The target was bacterial phenylacetate-coenzyme A ligase.

Target sequence: MFIIRGVNVFPSQIETALLSVEGTTANYNIVLYTEHGLDNVEVDVEVTEELFSDRVRSMESLQQRLTAAVESICGIRVRVKLVAPNTIQRSEGKARRVIDRRER

Starting minibinder sequence: NPEELEEEGYKLILEMLPPVPTEEHRKEFYEKERKFAEELKEYEKEGEEYRINIEIDEERNEMYLRIFRRRKEEQ

Predicted structure:
Amino acid sequence: MFIIRGVNVFPSQIETALLSVEGTTANYNIVLYTEHGLDNVEVDVEVTEELFSDRVRSMESLQQRLTAAVESICGIRVRVKLVAPNTIQRSEGKARRVIDRRER
Amino acid sequence: NPEELEEEGYKLILEMLPPVPTEEHRKEFYEKERKFAEELKEYEKEGEEYRINIEIDEERNEMYLRIFRRRKEEQ
């Protein structure tokens, strides 16, 4: 659980949102960062080879659907970055990774 | 650079994180950029303007492709 702009966010909520959208693998990273004094979330989502070789509009549509899904479930808007296949290290024993780069 | 593009009204719409770091995969990534540029030209006919930015971080052996968009001004 982490707090972003006063909202309690659970990594399992983000995972649920990502899994509701087709075109991704089960590999992702959650990155917490500070930008202009405000806490933010970035989600790096690994996509399928088929989508990664597709048109820009297809990938933008996926990114928008992922962003909307996370906002709907978690109540916060996040930055979604699409990652090439086999870029994110496979999680051995953990399905999600939270990397906290916020300044305290 | 991204800050200059944002000052000109561009917004980041897609960021692709690095491929597997081999010379063949980098060449493949540049071919993707060329195909994207051709596709984006079709969209400019619809009133949008695009910029593609490729950044290479050789220390980390990472390559980033970013696509920015703004709406064209009408005359």

Nothing was measured here: all structures and outcomes were computed predictions.

## Design 1: Phe29 and Phe36

Mutating binder Phe29 to Tyr and Phe36 to Tyr, both in helix 2, was predicted to be neutral. Tyr36 lay against target Val56 and Met59 as the phenylalanine had, while Tyr29 only grazed target Phe52, on which Phe29 had rested. The added hydroxyls appeared to be tolerated without offering anything, and the starting design remained the baseline.

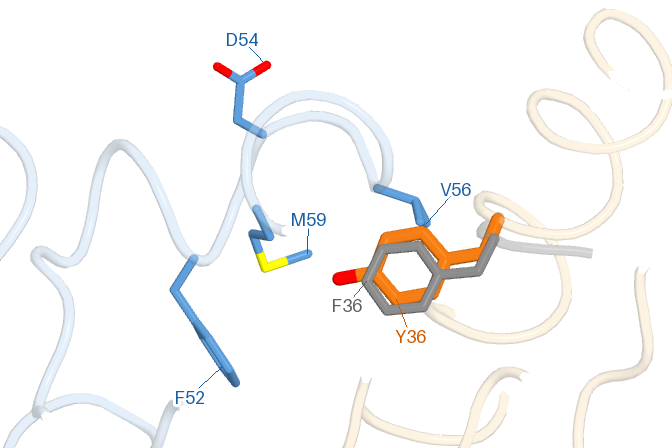
Binder Phe36 to Tyr, with the old side chain gray, the new one orange, and target Phe52, Asp54, Val56 and Met59 blue. These views use one predicted model apiece and draw its polar contacts as dashes; the text counts only contacts that most of the models share.

## Design 2: Met16 and Lys32

Predicted binding was essentially unchanged by Met16 to Leu in the binder's strand 1 and Lys32 to Glu in helix 2. Leu16 kept the methionine's hydrophobic contacts with target Phe52 and Met59 and added Leu82. Glu32 gave up the lysine's contact with target Phe52 and only brushed Ser53. A gain and a loss may have cancelled, and neither mutation was kept.

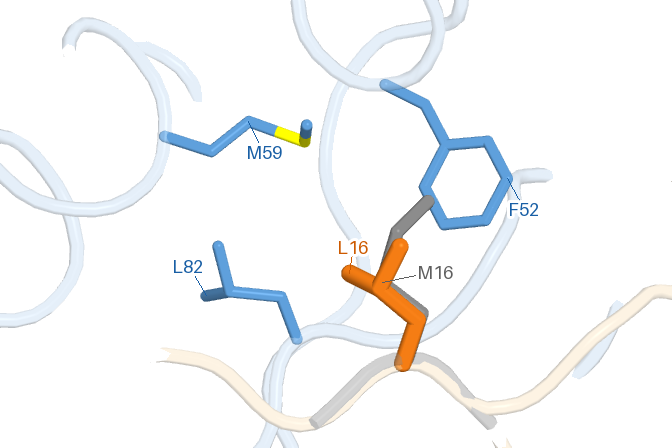
Binder Met16 to Leu beside target Phe52, Met59 and Leu82.

## Design 3: Met16 and Arg69

Pairing binder Met16 to Leu with Arg69 to Lys, in strand 3, was also predicted to be neutral. Leu16 again touched target Met59 and Leu82, but this time lost Phe52. Lys69 preserved the salt bridge to target Glu60, suggesting that either positive side chain could serve there. The baseline did not change.

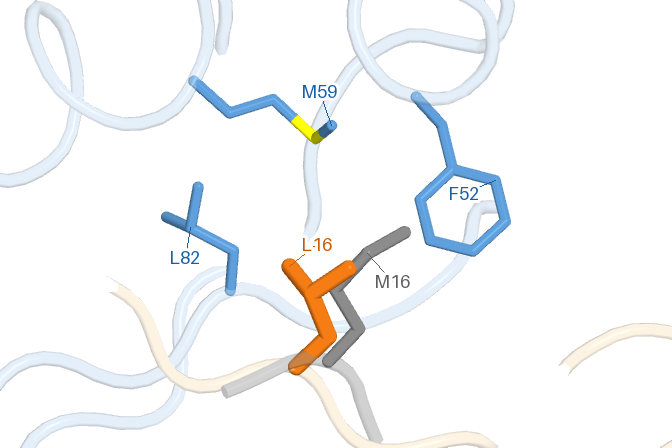
Target Phe52, Met59 and Leu82 around binder Met16 to Leu.

## Design 4: Glu39 and Ile67

With binder Glu39 to Tyr in helix 2 and Ile67 to Phe in strand 3, predicted binding was much weaker. Glu39 had rested against target Arg55 and Val56 and hydrogen-bonded to the backbone of Val56 and Arg57, while Ile67 had also touched Val56. The variant could not be placed reliably, so its contacts were unknown. Loss of the carboxylate or crowding by two aromatic rings could have been responsible, and both mutations were dropped.

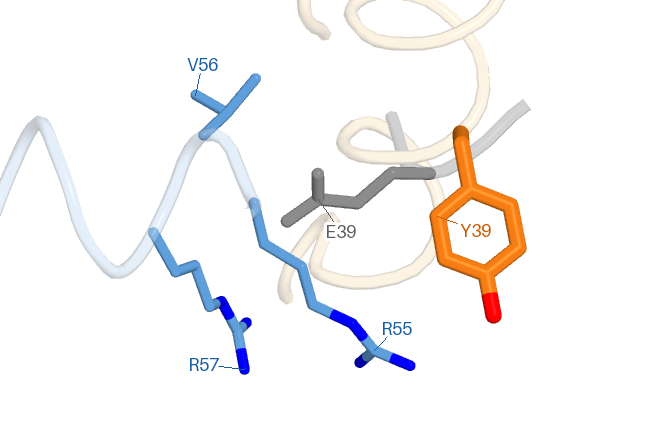
Binder Glu39 to Tyr, overlaid on the baseline pose, with target Arg55, Val56 and Arg57.

## Design 5: Glu15 and Phe36

Binder Glu15 to Asn, in strand 1, together with Phe36 to Trp left predicted binding about the same. Asn15 still touched target Lys81 but lacked the charge for the earlier salt bridge. Trp36 stayed on target Val56 and Met59 and added a hydrogen bond to the Asp54 backbone, while binder Met16 lost contact with Met59. The new bond may have offset these losses, and the baseline was retained.

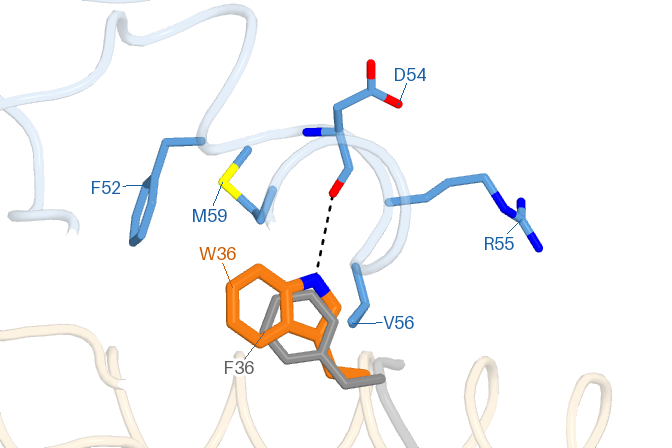
Binder Phe36 to Trp with target Phe52, Asp54, Arg55, Val56 and Met59.

## Design 6: Glu39

On its own, binder Glu39 to Met was predicted to be deleterious and was not kept. No dependable binding mode emerged. Methionine is flexible and close to glutamate in size, but cannot reproduce its hydrogen bonds to the backbone of target Val56 and Arg57. This suggested that the position needed the carboxylate as well as a side chain of suitable length.

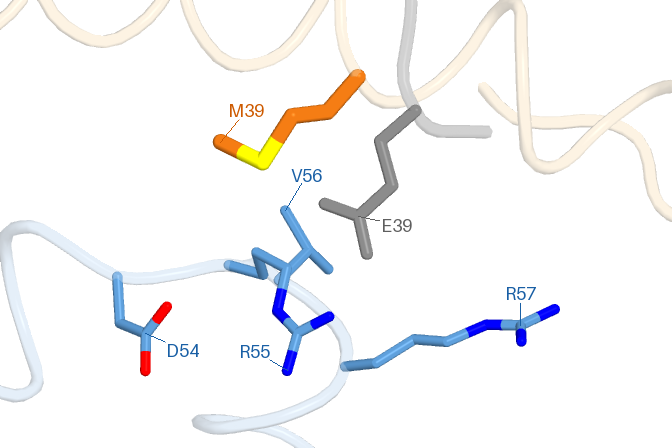
Binder Glu39 to Met near target Asp54, Arg55, Val56 and Arg57.

## Design 7: Leu14 and Leu17

Two mutations in the binder's strand 1, Leu14 to Lys and Leu17 to Ile, made predicted binding far weaker. Leu14 had sat against target Met59 and Leu82, and Leu17 against target Lys81, but the variant's position was uncertain. A charge on that hydrophobic patch was a plausible cause, although the branched isoleucine could also have contributed. The pair was discarded.

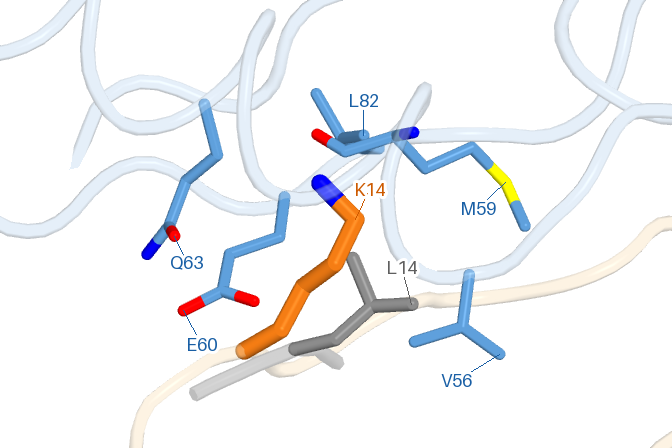
Binder Leu14 to Lys, overlaid on the baseline pose, with target Val56, Met59, Glu60, Gln63 and Leu82.

## Design 8: Ile13 and Leu17

Changing binder Ile13 to Asn and Leu17 to Pro was predicted to be deleterious. The original residues had contacted target Glu60 and Lys81, respectively, and the new complex was too uncertain to interpret. Proline lacks a backbone NH and asparagine favors strands less than isoleucine does, so either might have unsettled strand 1. Neither was carried forward.

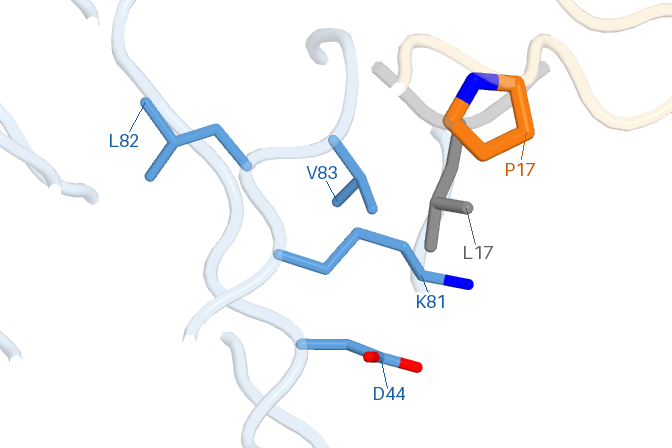
Binder Leu17 to Pro with target Asp44, Lys81, Leu82 and Val83.

## Design 9: Glu39

Binder Glu39 to Tyr, now alone, gave much weaker predicted binding and was rejected. As in design 4, the binder had no well-defined placement, so this mutation was sufficient for a large loss without any change at Ile67. The larger penalty than with methionine suggested that a bulky ring fitted poorly near target Val56 and Arg57, besides removing the glutamate's hydrogen bonds.

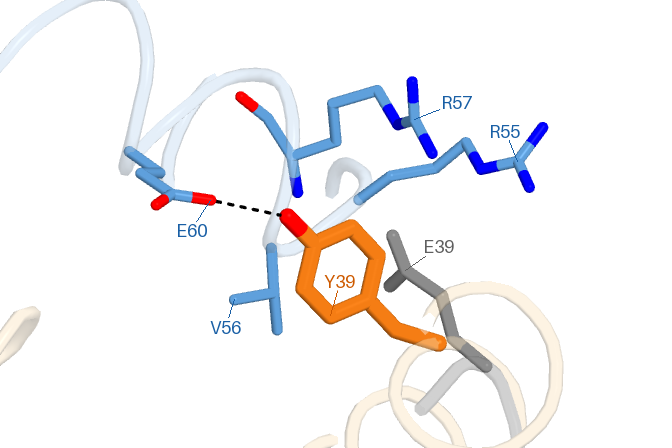
Binder Glu39 to Tyr beside target Arg55, Val56, Arg57 and Glu60.

## Design 10: Leu40

Leu40 to Asn, in the binder's helix 2, was predicted to be strongly deleterious. Leu40 had joined binder Phe36 and Ile67 in a hydrophobic cluster around target Val56. The variant gave no trustworthy contacts to compare, but a small polar amide would probably suit both that cluster and the helix poorly. The starting design was still the baseline.

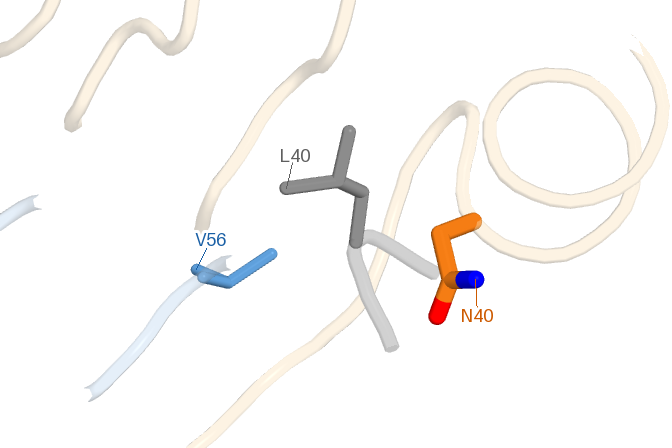
Binder Leu40 to Asn next to target Val56.

## Design 11: Leu17 and Arg60

Predicted binding was stronger with binder Leu17 to Met and Arg60 to Tyr. Met17 kept the contact with target Lys81, reached Val83, and formed backbone hydrogen bonds with Leu82 and Ala84, as paired strands do. In a binder loop, Tyr60 lay against target Arg101, where Arg60 had found no steady partner. An aromatic ring can sit beside arginine without the repulsion of a second positive charge.

Binder Ile13 and Glu15 also gained hydrogen bonds from their backbones to target Gln63, and Glu15 gained a salt bridge to target Arg79. The effects of the two mutations could not be separated, and both entered the new baseline.

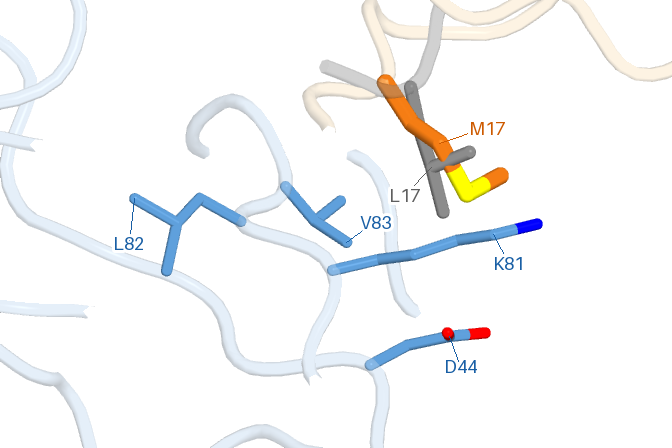
Binder Leu17 to Met alongside target Asp44, Lys81, Leu82 and Val83.

## Design 12: Tyr64

Tyr64 to His, in the binder's strand 3, was predicted to be beneficial. The tyrosine had only skimmed target Lys81, whereas histidine settled against it and formed a hydrogen bond, plausibly because the smaller ring put an acceptor nitrogen within reach. This apparently outweighed losing binder Phe29's contact with target Phe52 and the polar links from binder Glu39 and Tyr43 to target Arg55. His64 joined the baseline.

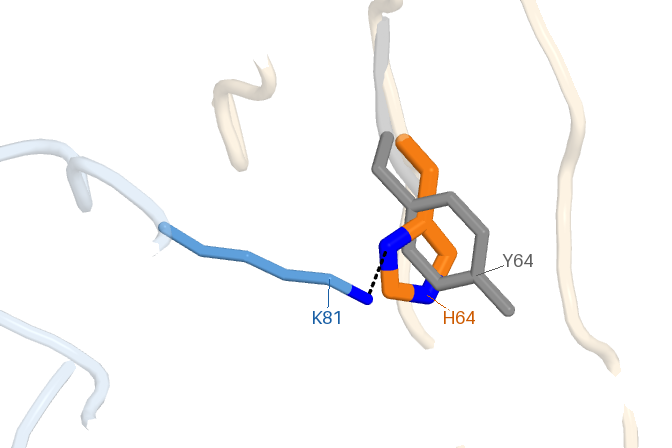
Binder Tyr64 to His beside target Lys81.

## Design 13: Glu39 and Ile67

Binder Glu39 to Lys with Ile67 to Leu weakened predicted binding. Leu67 maintained the contact with target Val56, but Lys39 merely grazed target Asp54, losing the packing and backbone hydrogen bonds along Arg55 to Arg57. Lysine cannot accept those bonds and brings a positive charge near two arginines, making it the likelier cause. Both mutations were set aside.

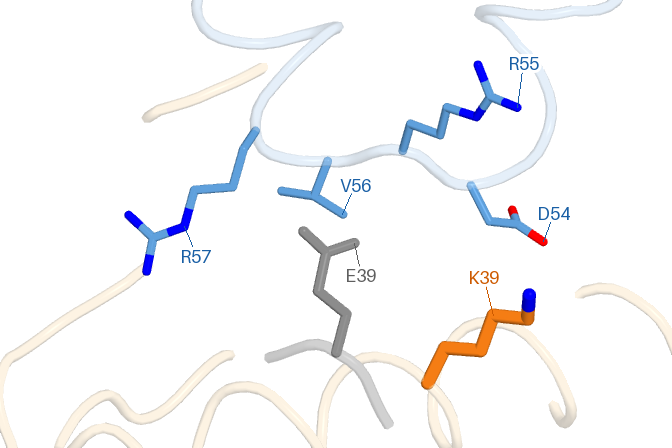
Binder Glu39 to Lys with target Asp54, Arg55, Val56 and Arg57.

## Design 14: Ile13 and Met16

The combination of binder Ile13 to Val and Met16 to Tyr was predicted to be deleterious. Val13 retained the contacts with target Glu60 and Gln63, and Tyr16 kept target Phe52 and Met59 while adding Ala84. These local contacts did not explain the result, although binder Glu39 did lose its hydrogen bond to the target Arg57 backbone. The baseline stood.

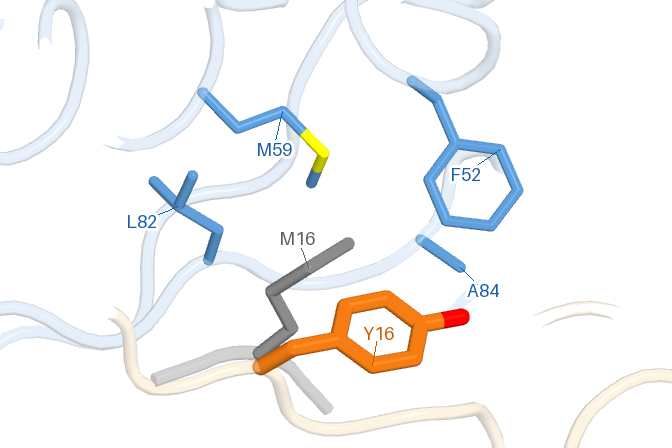
Binder Met16 to Tyr among target Phe52, Met59, Leu82 and Ala84.

## Design 15: Glu28

Glu28 to Arg, in the binder's helix 2, had a neutral predicted effect and was not adopted. Neither side chain made a lasting contact with the target, which probably explained why the charge reversal was tolerated. Elsewhere, binder Glu39 traded its hydrogen bond to the target Arg57 backbone for a salt bridge with Arg55.

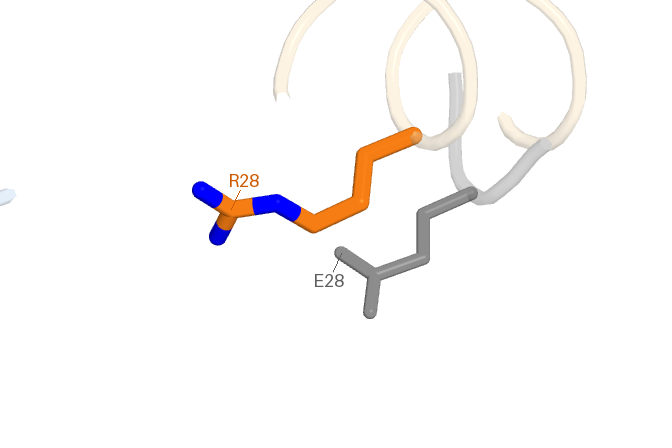
Binder Glu28 to Arg, with no target residue near enough to show.

## Design 16: Glu15 and Tyr50

Predicted binding became weaker with binder Glu15 to Ser and, in strand 2, Tyr50 to Phe. Ser15 preserved the backbone hydrogen bonds to target Gln63 and Leu82 but lost the salt bridges to Arg79 and Lys81. Phe50 lost the tyrosine's marginal contact with target Arg57, and binder Glu46 lost its salt bridge to that residue.

Reduced charge pairing may have been the cause. Position 15 could not take the blame alone, however, since its charge had been removed without a net penalty in design 5. Neither mutation was kept.

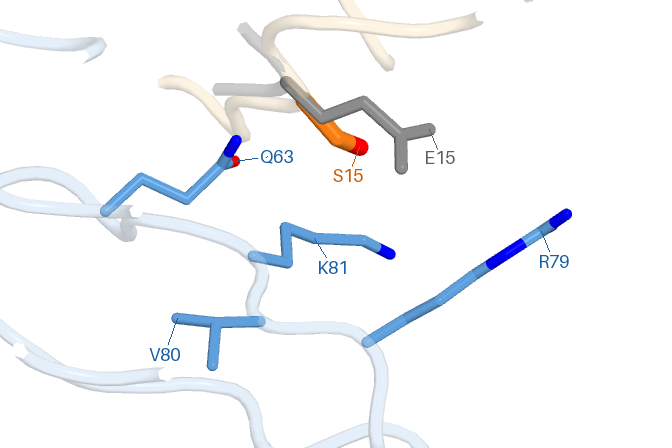
Binder Glu15 to Ser with target Gln63, Arg79, Val80 and Lys81.

## Design 17: Leu14 and Met17

Binder Leu14 to Thr, combined with the reversion Met17 to Leu, was predicted to be strongly deleterious. Leu14 had pressed against target Met59 and Gln63, which the shorter threonine scarcely reached. Leu17 kept target Lys81 and Val83 and added Asp44, but lost the backbone hydrogen bond with Ala84. Binder Ile13 also lost its bond to target Gln63, and binder Glu39 its hold on target Val56. Poor filling at position 14 may have loosened the wider interface, though it was not tested alone. The baseline was unchanged.

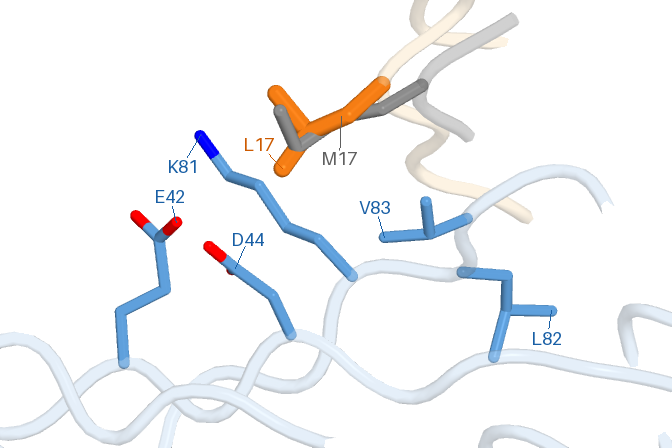
Binder Met17 to Leu near target Glu42, Asp44, Lys81, Leu82 and Val83.

## Design 18: Met16 and Pro18

Met16 to Leu and Pro18 to Val, both in the binder's strand 1, made predicted binding much stronger. Leu16 added target Leu82 to the existing contacts with Phe52 and Met59, and Val18 lay against target Ala84, whereas the proline had touched Phe52. Binder Met17 exchanged target Val83 for Asp44, binder Pro19 exchanged target Ala84 for Thr87, and binder Phe29 regained target Phe52.

Valine suits a strand better than proline and may have improved the fit along this edge. Leu16 had appeared in two neutral designs, hinting at a role for Val18 or the combination, but those designs had a different baseline and other partner mutations. Both mutations were kept.

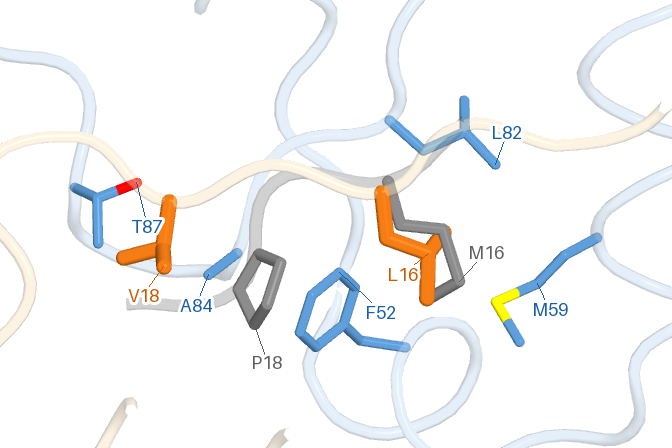
Binder Met16 to Leu and Pro18 to Val with target Phe52, Met59, Leu82, Ala84 and Thr87.

## The resulting binder

Design 18 was the best overall, with a confidently modelled interface and much stronger predicted binding than the start. It carried Met16 to Leu, Leu17 to Met, Pro18 to Val, Arg60 to Tyr and Tyr64 to His.

Final sequence: NPEELEEEGYKLILELMVPVPTEEHRKEFYEKERKFAEELKEYEKEGEEYRINIEIDEEYNEMHLRIFRRRKEEQ

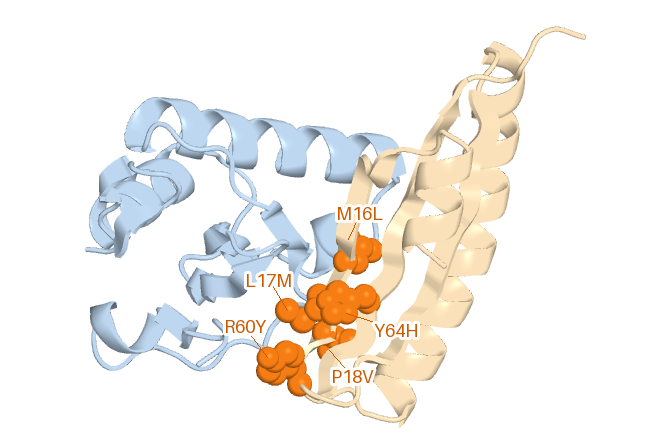
The whole final complex, with the target pale blue, the binder pale orange, and side chains that differ from the start as orange spheres.

## What the predictions favored

Around target Val56, the predictions favored glutamate at binder position 39, hydrogen-bonded to the target backbone, with hydrophobic neighbors: an aromatic ring at 36, leucine at 40 and an aliphatic residue at 67. Every design that replaced Glu39 or Leu40 had weaker predicted binding. Complementary charges bordered this patch, with binder Glu42, Glu46 and Arg69 meeting target Arg55, Arg57 and Glu60, respectively.

Along target Lys81 to Ala84, they favored a binder strand able to pair through its backbone, with leucines at 14 and 16 covering target Met59, methionine at 17 and valine at 18. Binder Glu15 supplied a charge partner for target Arg79. Nearby, histidine at 64 suited target Lys81, and tyrosine at 60 suited target Arg101. Of the retained mutations, only Tyr64 to His was tested alone.

The predictions argued against hydrophobic, aromatic or positive replacements at binder position 39 and a small polar residue at 40. Less directly, since the evidence came from paired mutations, they also disfavored a charged or short side chain at 14, tyrosine at 16 and proline at 17.